The target was an Hpt domain-containing protein from Acidipila sp. EB88.

Target sequence: MGYRPGMRDLRTGSTGNREVRGQRATPPQVPARSVPRKSYEPSFPALDPSTFGTLRRLLDETVLADTYREFLRQTRRRLEAALNAPAEQDVAHVLGHTLRGTAGMLGAAGLARVAAEFEAESLPETRFRALVQETLRGCTLLEAALREAHVAL

Starting nanobody, numbered sequentially along the chain: QVQLQESGGGLVQAGGSLRLSCAASGRISDYLMIGWYRQAPGKERELVATILLFGLKYYADSVRGRFTIARDNAKNTVYLQMNSLNPEDTAVYYCNALALGGPGGELPAYWGQGTQVTVSS

In silico complex, binder last:
């Protein structure tokens, strides 16, 4: 390691020039059942490379791995608990808010996006269960991305 | 923006104790991690102890059992209690925080100026 942690440029370097896309688009012709979006979309990857790169530069390999391992363990535990309890709006809101924050900090952009759906104004039990399953799948995708990046989980 | 100020360093005999403090200008309960790194002469900076999400505390193997990290959210301060010090603990100690950052959603890291700890034989 040739770098001092405090000597690195930790910015993403991204400066958004927001392009106005104000063209009126034809409303999407999505069936009554929504088409799920995959976590591999460029805007919501399973593991955001900029955030992950920053964490890897700042943390030694053991701490990096332990942080992601604990995140995955606690996330799965919360989701399993949610499956074994009645769906309640305040429980879903707390789950989603917590997960969105922690996933965002760790660069798990796909999970952060799915987590936001738990905070919907109305969340019927069938949708709640579907979101829990989608979130569990997101944990698997994050785990695969971390292994591909050679994090020893 | 977060500013970190370390204090509590100094010269101490082997076997002695020191307590480092890191005062933060932002709310420390909102950080992904906050803790301590050190850099000895001629060595790379290494993690010493940190408090992470979920209240997890991590210690380097070389300090486990001798050092204790704690935070006081009311004072926005993180402490490193260093006991049973030996000469290999001699280093500049840096406070470090990784917080959810400003505009653009980046995850910035913040560093203090460092405080010298010297352990004599």
């Amino acid at each position: 390691m040739g770098y001092r942690p405090g000597m690195r440029d930790l910015r993403t370097g991204s400066t958004g020039n927001r392009e106005v896309r104000g063209q009126r688009a034809t409303p999407p012709q999505v069936p009554a059942r929504s088409v799920p979006r995959k976590s591999y979309e460029p805007s919501f990857p399973a593991l955001d490379p900029s955030t992950f790169g920053t964490l890897r530069r700042l943390l030694d390999e053991t701490v990096l791995a332990d942080t992601y391992r604990e995140f995955l363990r606690q996330t799965r535990r919360r989701l399993e608990a949610a499956l074994n309890a009645p769906a309640e709006q305040d429980v879903a809101h707390v789950l989603g808010h917590t997960l969105r924050g922690t996933a965002g900090m760790l660069g798990a952009a796909g999970l952060a996006r799915v987590a936001a759906e738990f905070e919907a104004e109305s969340l019927p039990e069938t949708r709640f269960r579907a979101l829990v399953q989608e979130t569990l799948r997101g944990c698997t995708l994050l785990e695969a991305a971390l292994r591909e990046a050679h994090v020893a989980l | 923006q977060v500013q970190l100020q370390e204090s509590g360093g100094g010269l101490v005999q082997a076997g002695g104790s020191l307590r480092l403090s890191c005062a933060a200008s932002g709310r420390i309960s909102d950080y992904l991690m906050i803790g301590w790194y050190r850099q000895a002469p001629g060595k790379e900076r290494e993690l010493v102890a940190t408090i992470l999400l979920f209240g997890l505390k991590y210690y380097a193997d070389s300090v486990r059992g001798r050092f204790t990290i704690a935070r006081d959210n009311a004072k926005n301060t993180v402490y490193l209690q260093m006991n049973s010090l030996n000469p290999e603990d001699t280093a500049v100690y840096y406070c470090n925080a990784l917080a959810l950052g400003g505009p653009g959603g980046e995850l910035p890291a913040y560093w203090g100026q460092g405080t010298q700890v010297t352990v004599s034989s």

Every structure and effect on binding described here was computed, not measured.

The first mutant, Glu106Trp in the nanobody's CDR3, was predicted to be neutral. Glu106 had no stable partner, and the tryptophan only grazed target Thr51. The binder shifted and its Gly105 backbone hydrogen-bonded to that threonine, but the starting design remained the baseline, the best design so far and the parent of the next mutant.

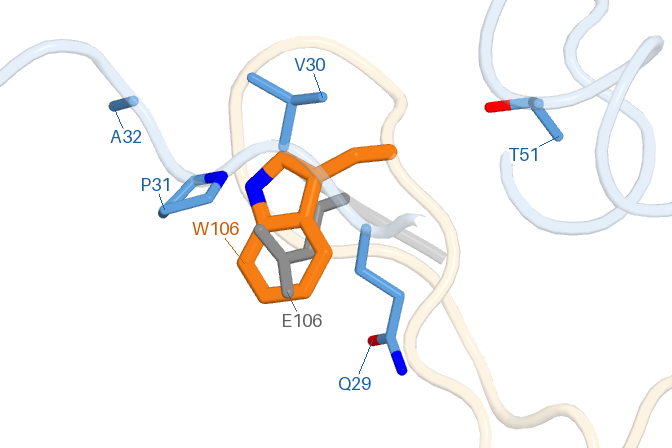
Glu106Trp, with the old side chain in gray, the new one in orange and target residues, including Pro31 and Thr51, in blue. In every panel, a dashed line is a polar contact in that particular model; the text goes by what most predictions agree on, which may be fewer bonds.

Phe54Leu/Tyr58Asn/Glu106Pro was disfavored by the calculation. Of the three original residues, only Phe54 in CDR2 had steady contacts, against target Phe71, Gln74 and Thr102. Disturbing them may have mattered, but the mutant could not be placed reliably on the target.

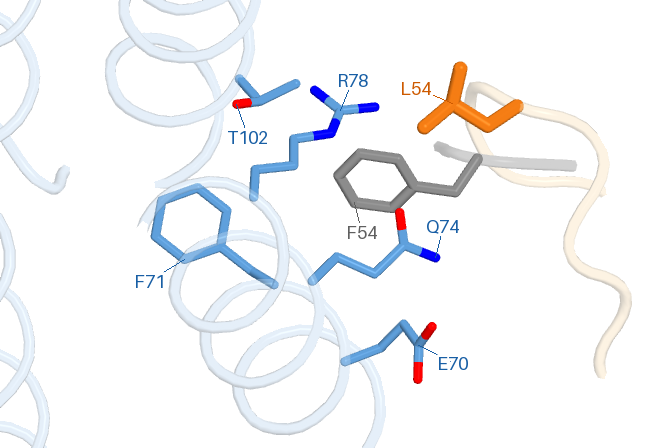
Phe54Leu beside target Phe71, Gln74 and Thr102.

With Leu53Gln, predicted affinity fell. Leu53 in CDR2 had rested against target Met105, and the mutant had no dependable binding mode. Since glutamine is similar in size but polar, this single substitution suggested that the site needed a hydrophobic side chain.

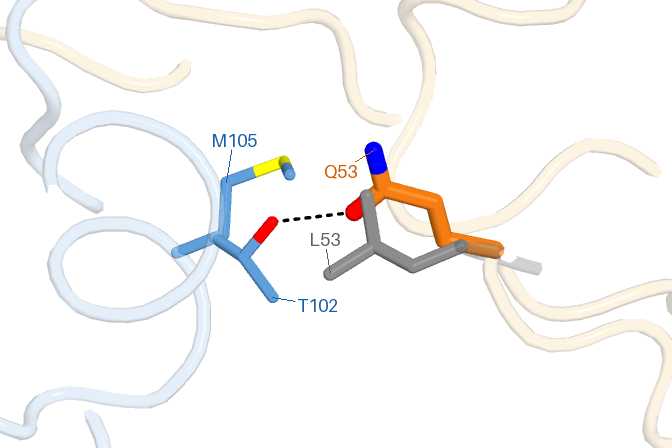
Leu53Gln beside target Thr102 and Met105.

Asp30Asn/Leu53His/Phe54Leu was predicted to be deleterious. Asp30 in CDR1 had only brushed target Met105, whereas Leu53 and Phe54 had covered the patch around target Phe71, Thr102 and Met105. The CDR2 changes were thus the likelier cause, though no trustworthy complex emerged to show it.

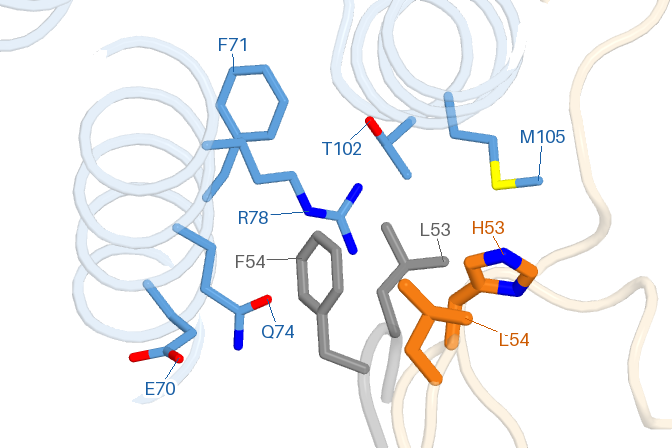
Leu53His and Phe54Leu with target Phe71, Gln74, Thr102 and Met105.

Leu52Tyr/Glu106Arg left predicted affinity about the same, and was not kept. Tyrosine lay against target Val63, which leucine had only skimmed, while position 106 still lacked a partner. As the binder shifted, its Leu32 met target Leu59, its Phe54 met target Leu106, and its Tyr58 hydrogen-bonded to target Asp66. Why these additions brought no gain was unclear.

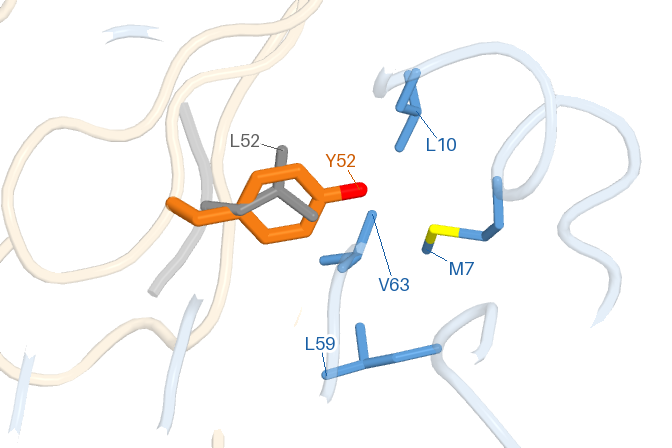
Leu52Tyr near target Leu59 and Val63.

The calculation disfavored Met33Tyr/Leu52Met/Phe54Leu. Met33 in CDR1 had leaned on target Leu59, and Leu52 had lightly touched target Val63 and Thr67. Like both earlier mutants containing Phe54Leu, this one gave no reliable complex, but none of the three isolated that substitution.

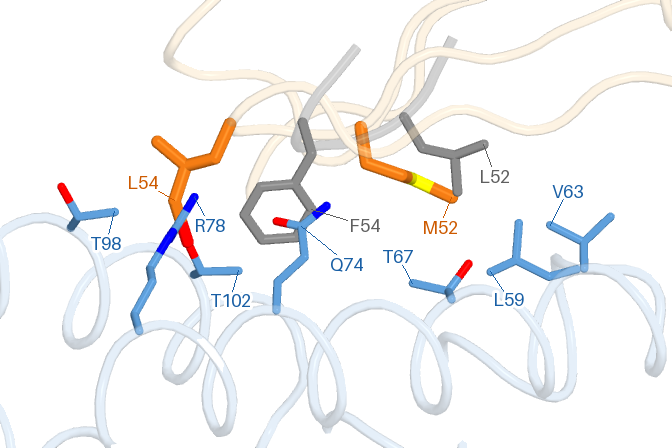
Leu52Met and Phe54Leu with target Val63, Thr67, Gln74 and Thr102.

For Asp30Leu/Tyr58Leu/Leu98Ile, predicted affinity dropped. Only Leu98 in CDR3 had been firmly engaged, against target Leu58. Isoleucine branches closer to the backbone and might have fitted less well there, but the mutant's placement was too uncertain to tell.

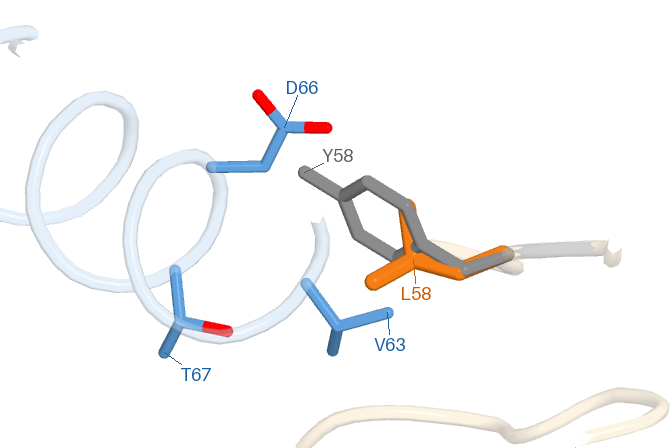
Tyr58Leu near target Val63, Asp66 and Thr67.

Asp30Arg/Leu53Ile/Phe54Val was strongly favored by the calculation and became the baseline. Where phenylalanine had contacted target Phe71, Gln74 and Thr102, the smaller valine nestled against Thr67, Glu70 and Phe71, and its backbone hydrogen-bonded to Gln74. Ile53 kept target Met105 and added Thr102, while Arg30, like the aspartate, merely grazed Met105. In the shifted complex, binder Leu100 replaced Leu107 against target Leu55. Compact, branched side chains may have let CDR2 seat more closely.

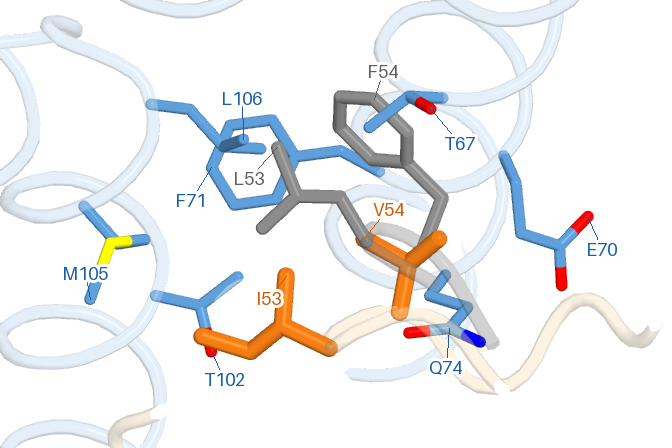
Leu53Ile and Phe54Val among target Thr67, Glu70, Phe71, Gln74, Thr102 and Met105.

On this new baseline, Leu100Arg/Leu107His/Tyr110Ile was predicted to be deleterious. Binder Arg100 kept the leucine's contact with target Met105 but lost Leu55. His107 traded a faint touch on target Thr15 for packing against Met105, and position 110 stayed unengaged. No one substitution could be blamed.

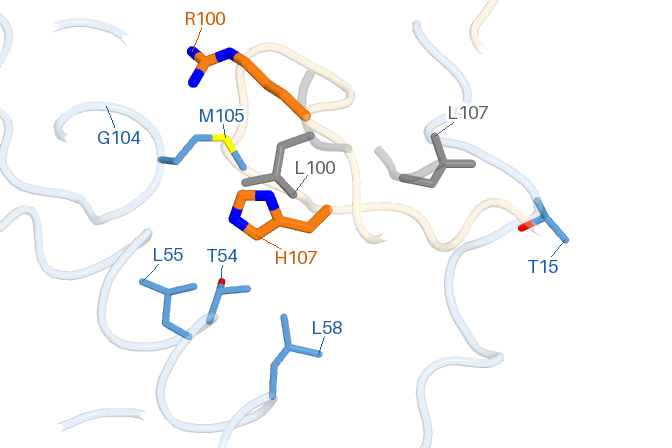
Leu100Arg and Leu107His with target Thr15, Leu55 and Met105.

Leu56Gly/Tyr110Phe sharply lowered predicted affinity. Leu56 in CDR2 had lain across target Asp66 and Glu70, whose carbon atoms offer a packing surface despite the charged tips, while Tyr110 had no lasting contact. No credible complex was obtained, but glycine, which removes the side chain and loosens the backbone, was the more plausible cause.

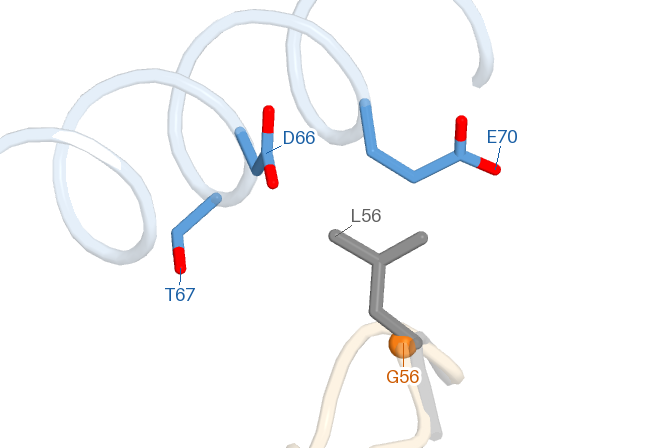
Leu56Gly beside target Asp66, Thr67 and Glu70.

Leu52Met alone was strongly disfavored by the calculation. Leucine had sat against target Thr67, which methionine hardly reached. The binder moved, bringing its Leu47 onto target Pro5 and taking its Ile53 off target Thr102. In this background, the flexible methionine seemed to support CDR2 less well.

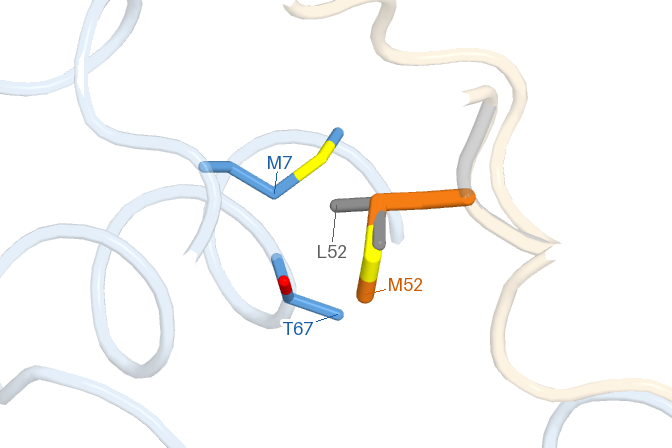
Leu52Met with target Met7 and Thr67.

Ile53Glu/Leu98Trp/Ala109Tyr was predicted to be highly deleterious. It put a charge where Ile53 had met target Thr102 and Met105, and a bulky ring where Leu98 had met target Leu58; Ala109 had been free. Charge burial or crowding could have been responsible, but the new contacts could not be modelled with confidence.

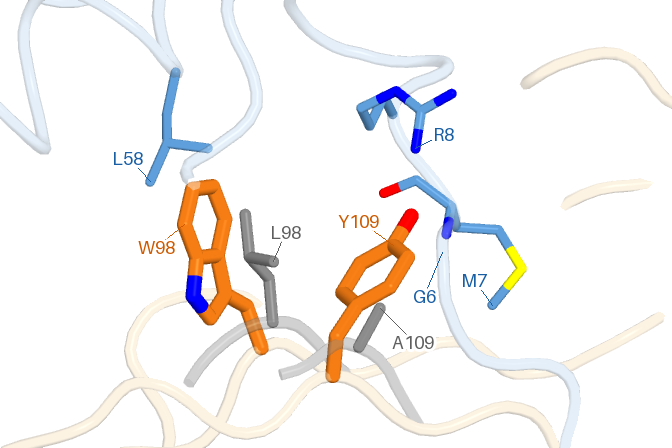
Leu98Trp and Ala109Tyr near target Met7, Arg8 and Leu58.

With Tyr31Trp/Ile53Leu/Leu107Glu, predicted affinity declined. Either aromatic residue at 31 only brushed target Met105, Leu53 retained target Thr102 and Met105, and Glu107 lost just a marginal contact with target Thr15. Binder Leu32 even gained target Leu59, so the contacts did not explain the result.

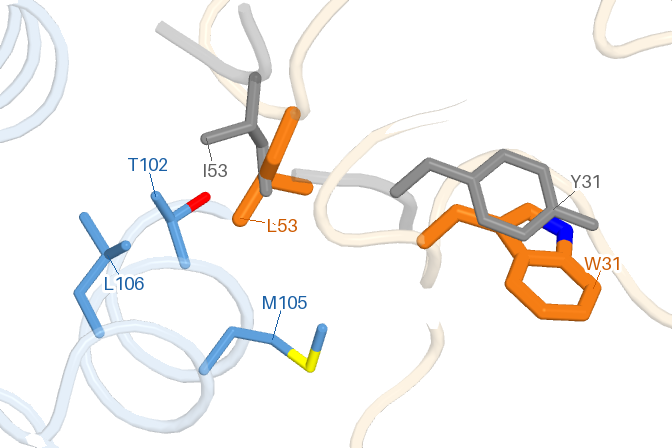
Tyr31Trp and Ile53Leu with target Thr102, Met105 and Leu106.

Val54Phe, a return to the starting residue, caused a large fall in predicted affinity. The ring reached more of the target, including Thr102 and Leu106, but gave up Thr67 and the backbone hydrogen bond to Gln74. The binder shifted, and its Leu107 displaced its Leu100 from target Leu55. This substitution isolated the advantage of valine, suggesting that the seating of the loop mattered more than side-chain bulk.

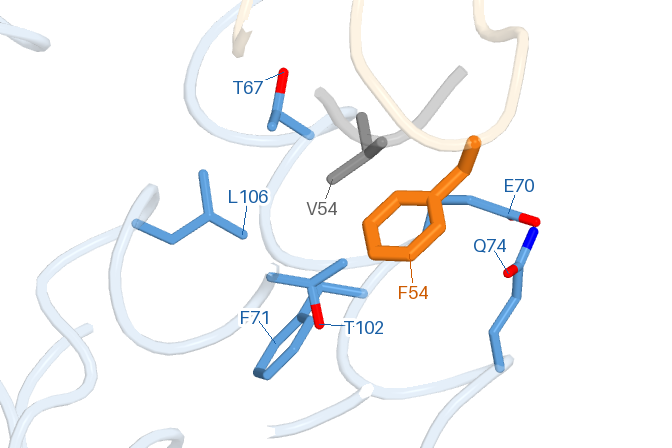
Val54Phe among target Thr67, Phe71, Gln74, Thr102 and Leu106.

Leu100Gln was predicted to be beneficial and was carried into the baseline. Leucine had contacted target Leu55 and Met105, whereas glutamine only skimmed Met105. However, the complex rearranged so that binder Leu107 settled onto Met105. The gain was therefore possibly indirect, and it came despite binder Arg30 approaching another positive charge, target Arg100.

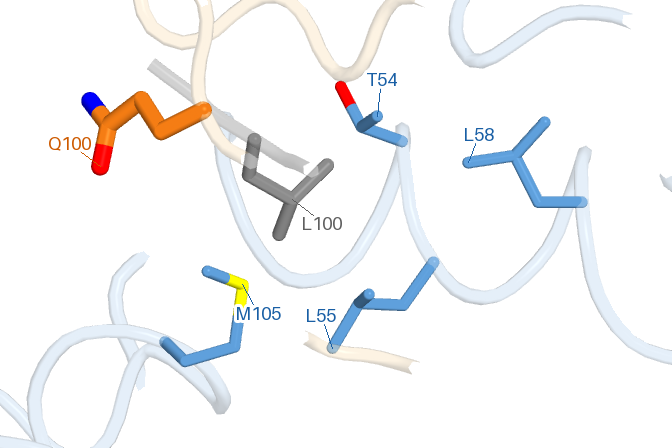
Leu100Gln near target Thr54, Leu55, Leu58 and Met105.

Val54Asn/Tyr58His/Leu107Val was heavily disfavored by the calculation. All three positions had been engaged: Val54 in its site by target Phe71, Tyr58 against target Val63 with a hydrogen bond to Asp66, and Leu107 against target Thr54, Leu58 and Met105. More polar or shorter replacements could have weakened any of these, and no reliable complex was found.

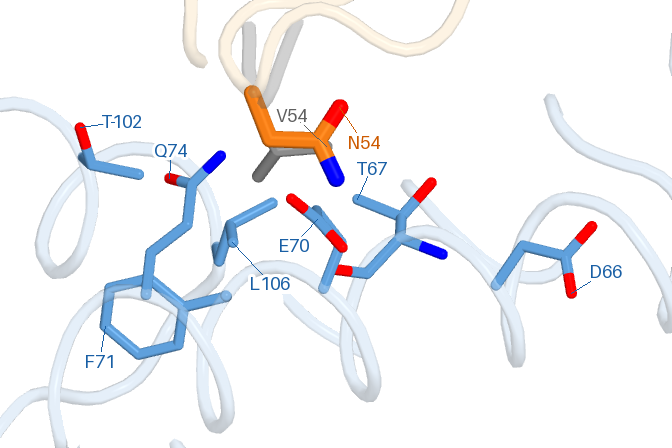
Val54Asn with target Thr67, Glu70, Phe71 and Gln74.

With Met33Arg/Leu52Met, predicted affinity rose, and both substitutions entered the baseline. Met33 had contacted target Met7, but Arg33 had no steady partner. Position 52 moved from target Thr67 to the hydrophobic Leu59 and Val63, good partners for methionine. Binder Leu32 also gained Leu59, and binder Arg30 drew away from target Arg100. Since Leu52Met alone had been strongly disfavored, its effect apparently depended on Arg33, the previously acquired Gln100, or both.

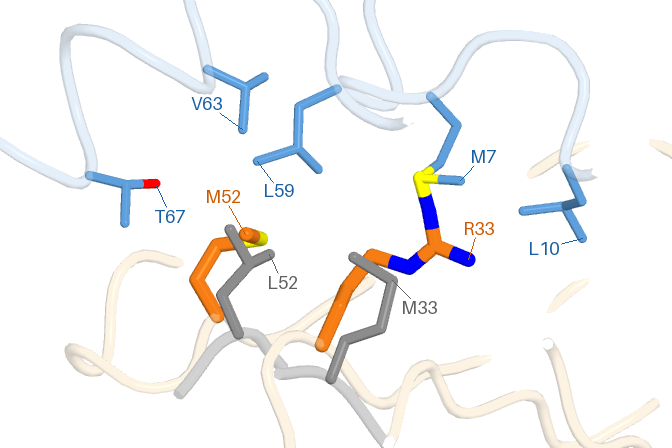
Met33Arg and Leu52Met with target Met7, Leu59, Val63 and Thr67.

Arg33Gln/Val54Phe/Leu107Ile was predicted to be strongly deleterious. Gln33 lightly touched target Met7 and Leu59, and Ile107 exchanged target Met105 for Leu55. Phe54 again widened its contacts but lost the backbone hydrogen bond to target Gln74, while binder Arg30 and Ile53 left target Gly101 and Thr102, respectively. The earlier single substitution made Val54Phe the leading suspect.

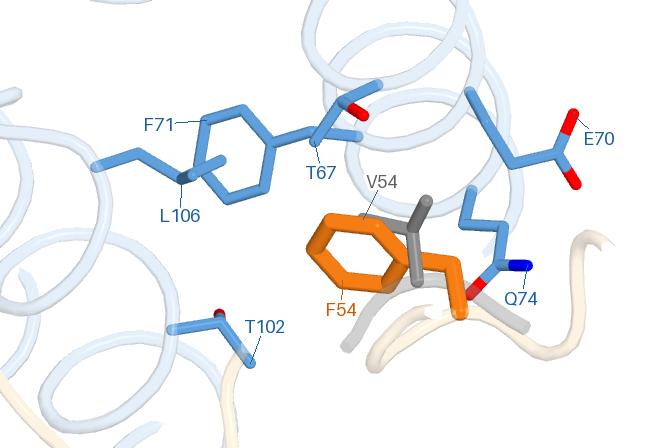
Val54Phe beside target Thr67, Glu70, Phe71, Gln74 and Thr102.

The best design overall carried Asp30Arg/Met33Arg/Leu52Met/Leu53Ile/Phe54Val/Leu100Gln. Its predicted affinity was far above that of the starting nanobody, and its interface was modelled with confidence.

Final sequence: QVQLQESGGGLVQAGGSLRLSCAASGRISRYLRIGWYRQAPGKERELVATIMIVGLKYYADSVRGRFTIARDNAKNTVYLQMNSLNPEDTAVYYCNALAQGGPGGELPAYWGQGTQVTVSS

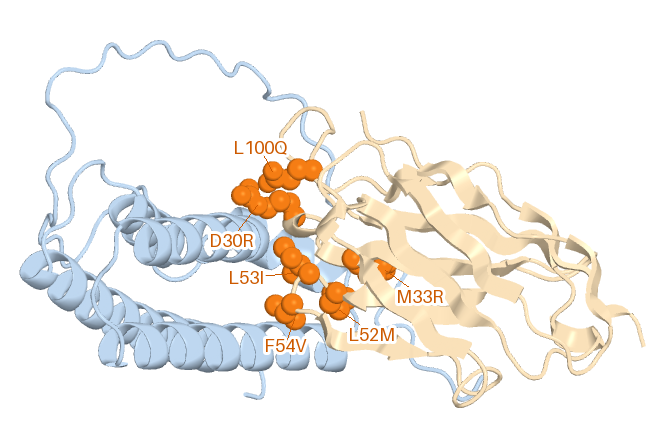
The whole final complex, with the target in pale blue, the binder in pale orange and side chains that differ from the start as orange spheres.

On this largely helical site, the predictions favored an interface built around CDR2. They preferred a small hydrophobic valine at 54, against target Thr67, Glu70 and Phe71 with its backbone bonded to Gln74, and a nonpolar isoleucine at 53, against target Thr102 and Met105. Leu56 covered target Asp66 and Glu70, while Tyr58 supplied packing for target Val63 and a hydrogen bond for Asp66. Methionine at 52, reaching target Leu59 and Val63, was favored only alongside Arg33 and Gln100.

Around this core, binder Leu32 lay against target Leu55, Leu59 and Met105, and binder Leu107 against target Thr54, Leu58 and Met105. Polar side chains also had a place: in the final model, Arg30 hydrogen-bonded to target His97 and rested on Gly101, and Gln100 lay against target Met105. The predictions argued most directly against phenylalanine at 54 and glutamine at 53 and, from combined substitutions only, against a charge at 53, a polar residue at 54 or glycine at 56. They favored a well-seated CDR2 over larger side chains that simply touched more of the target.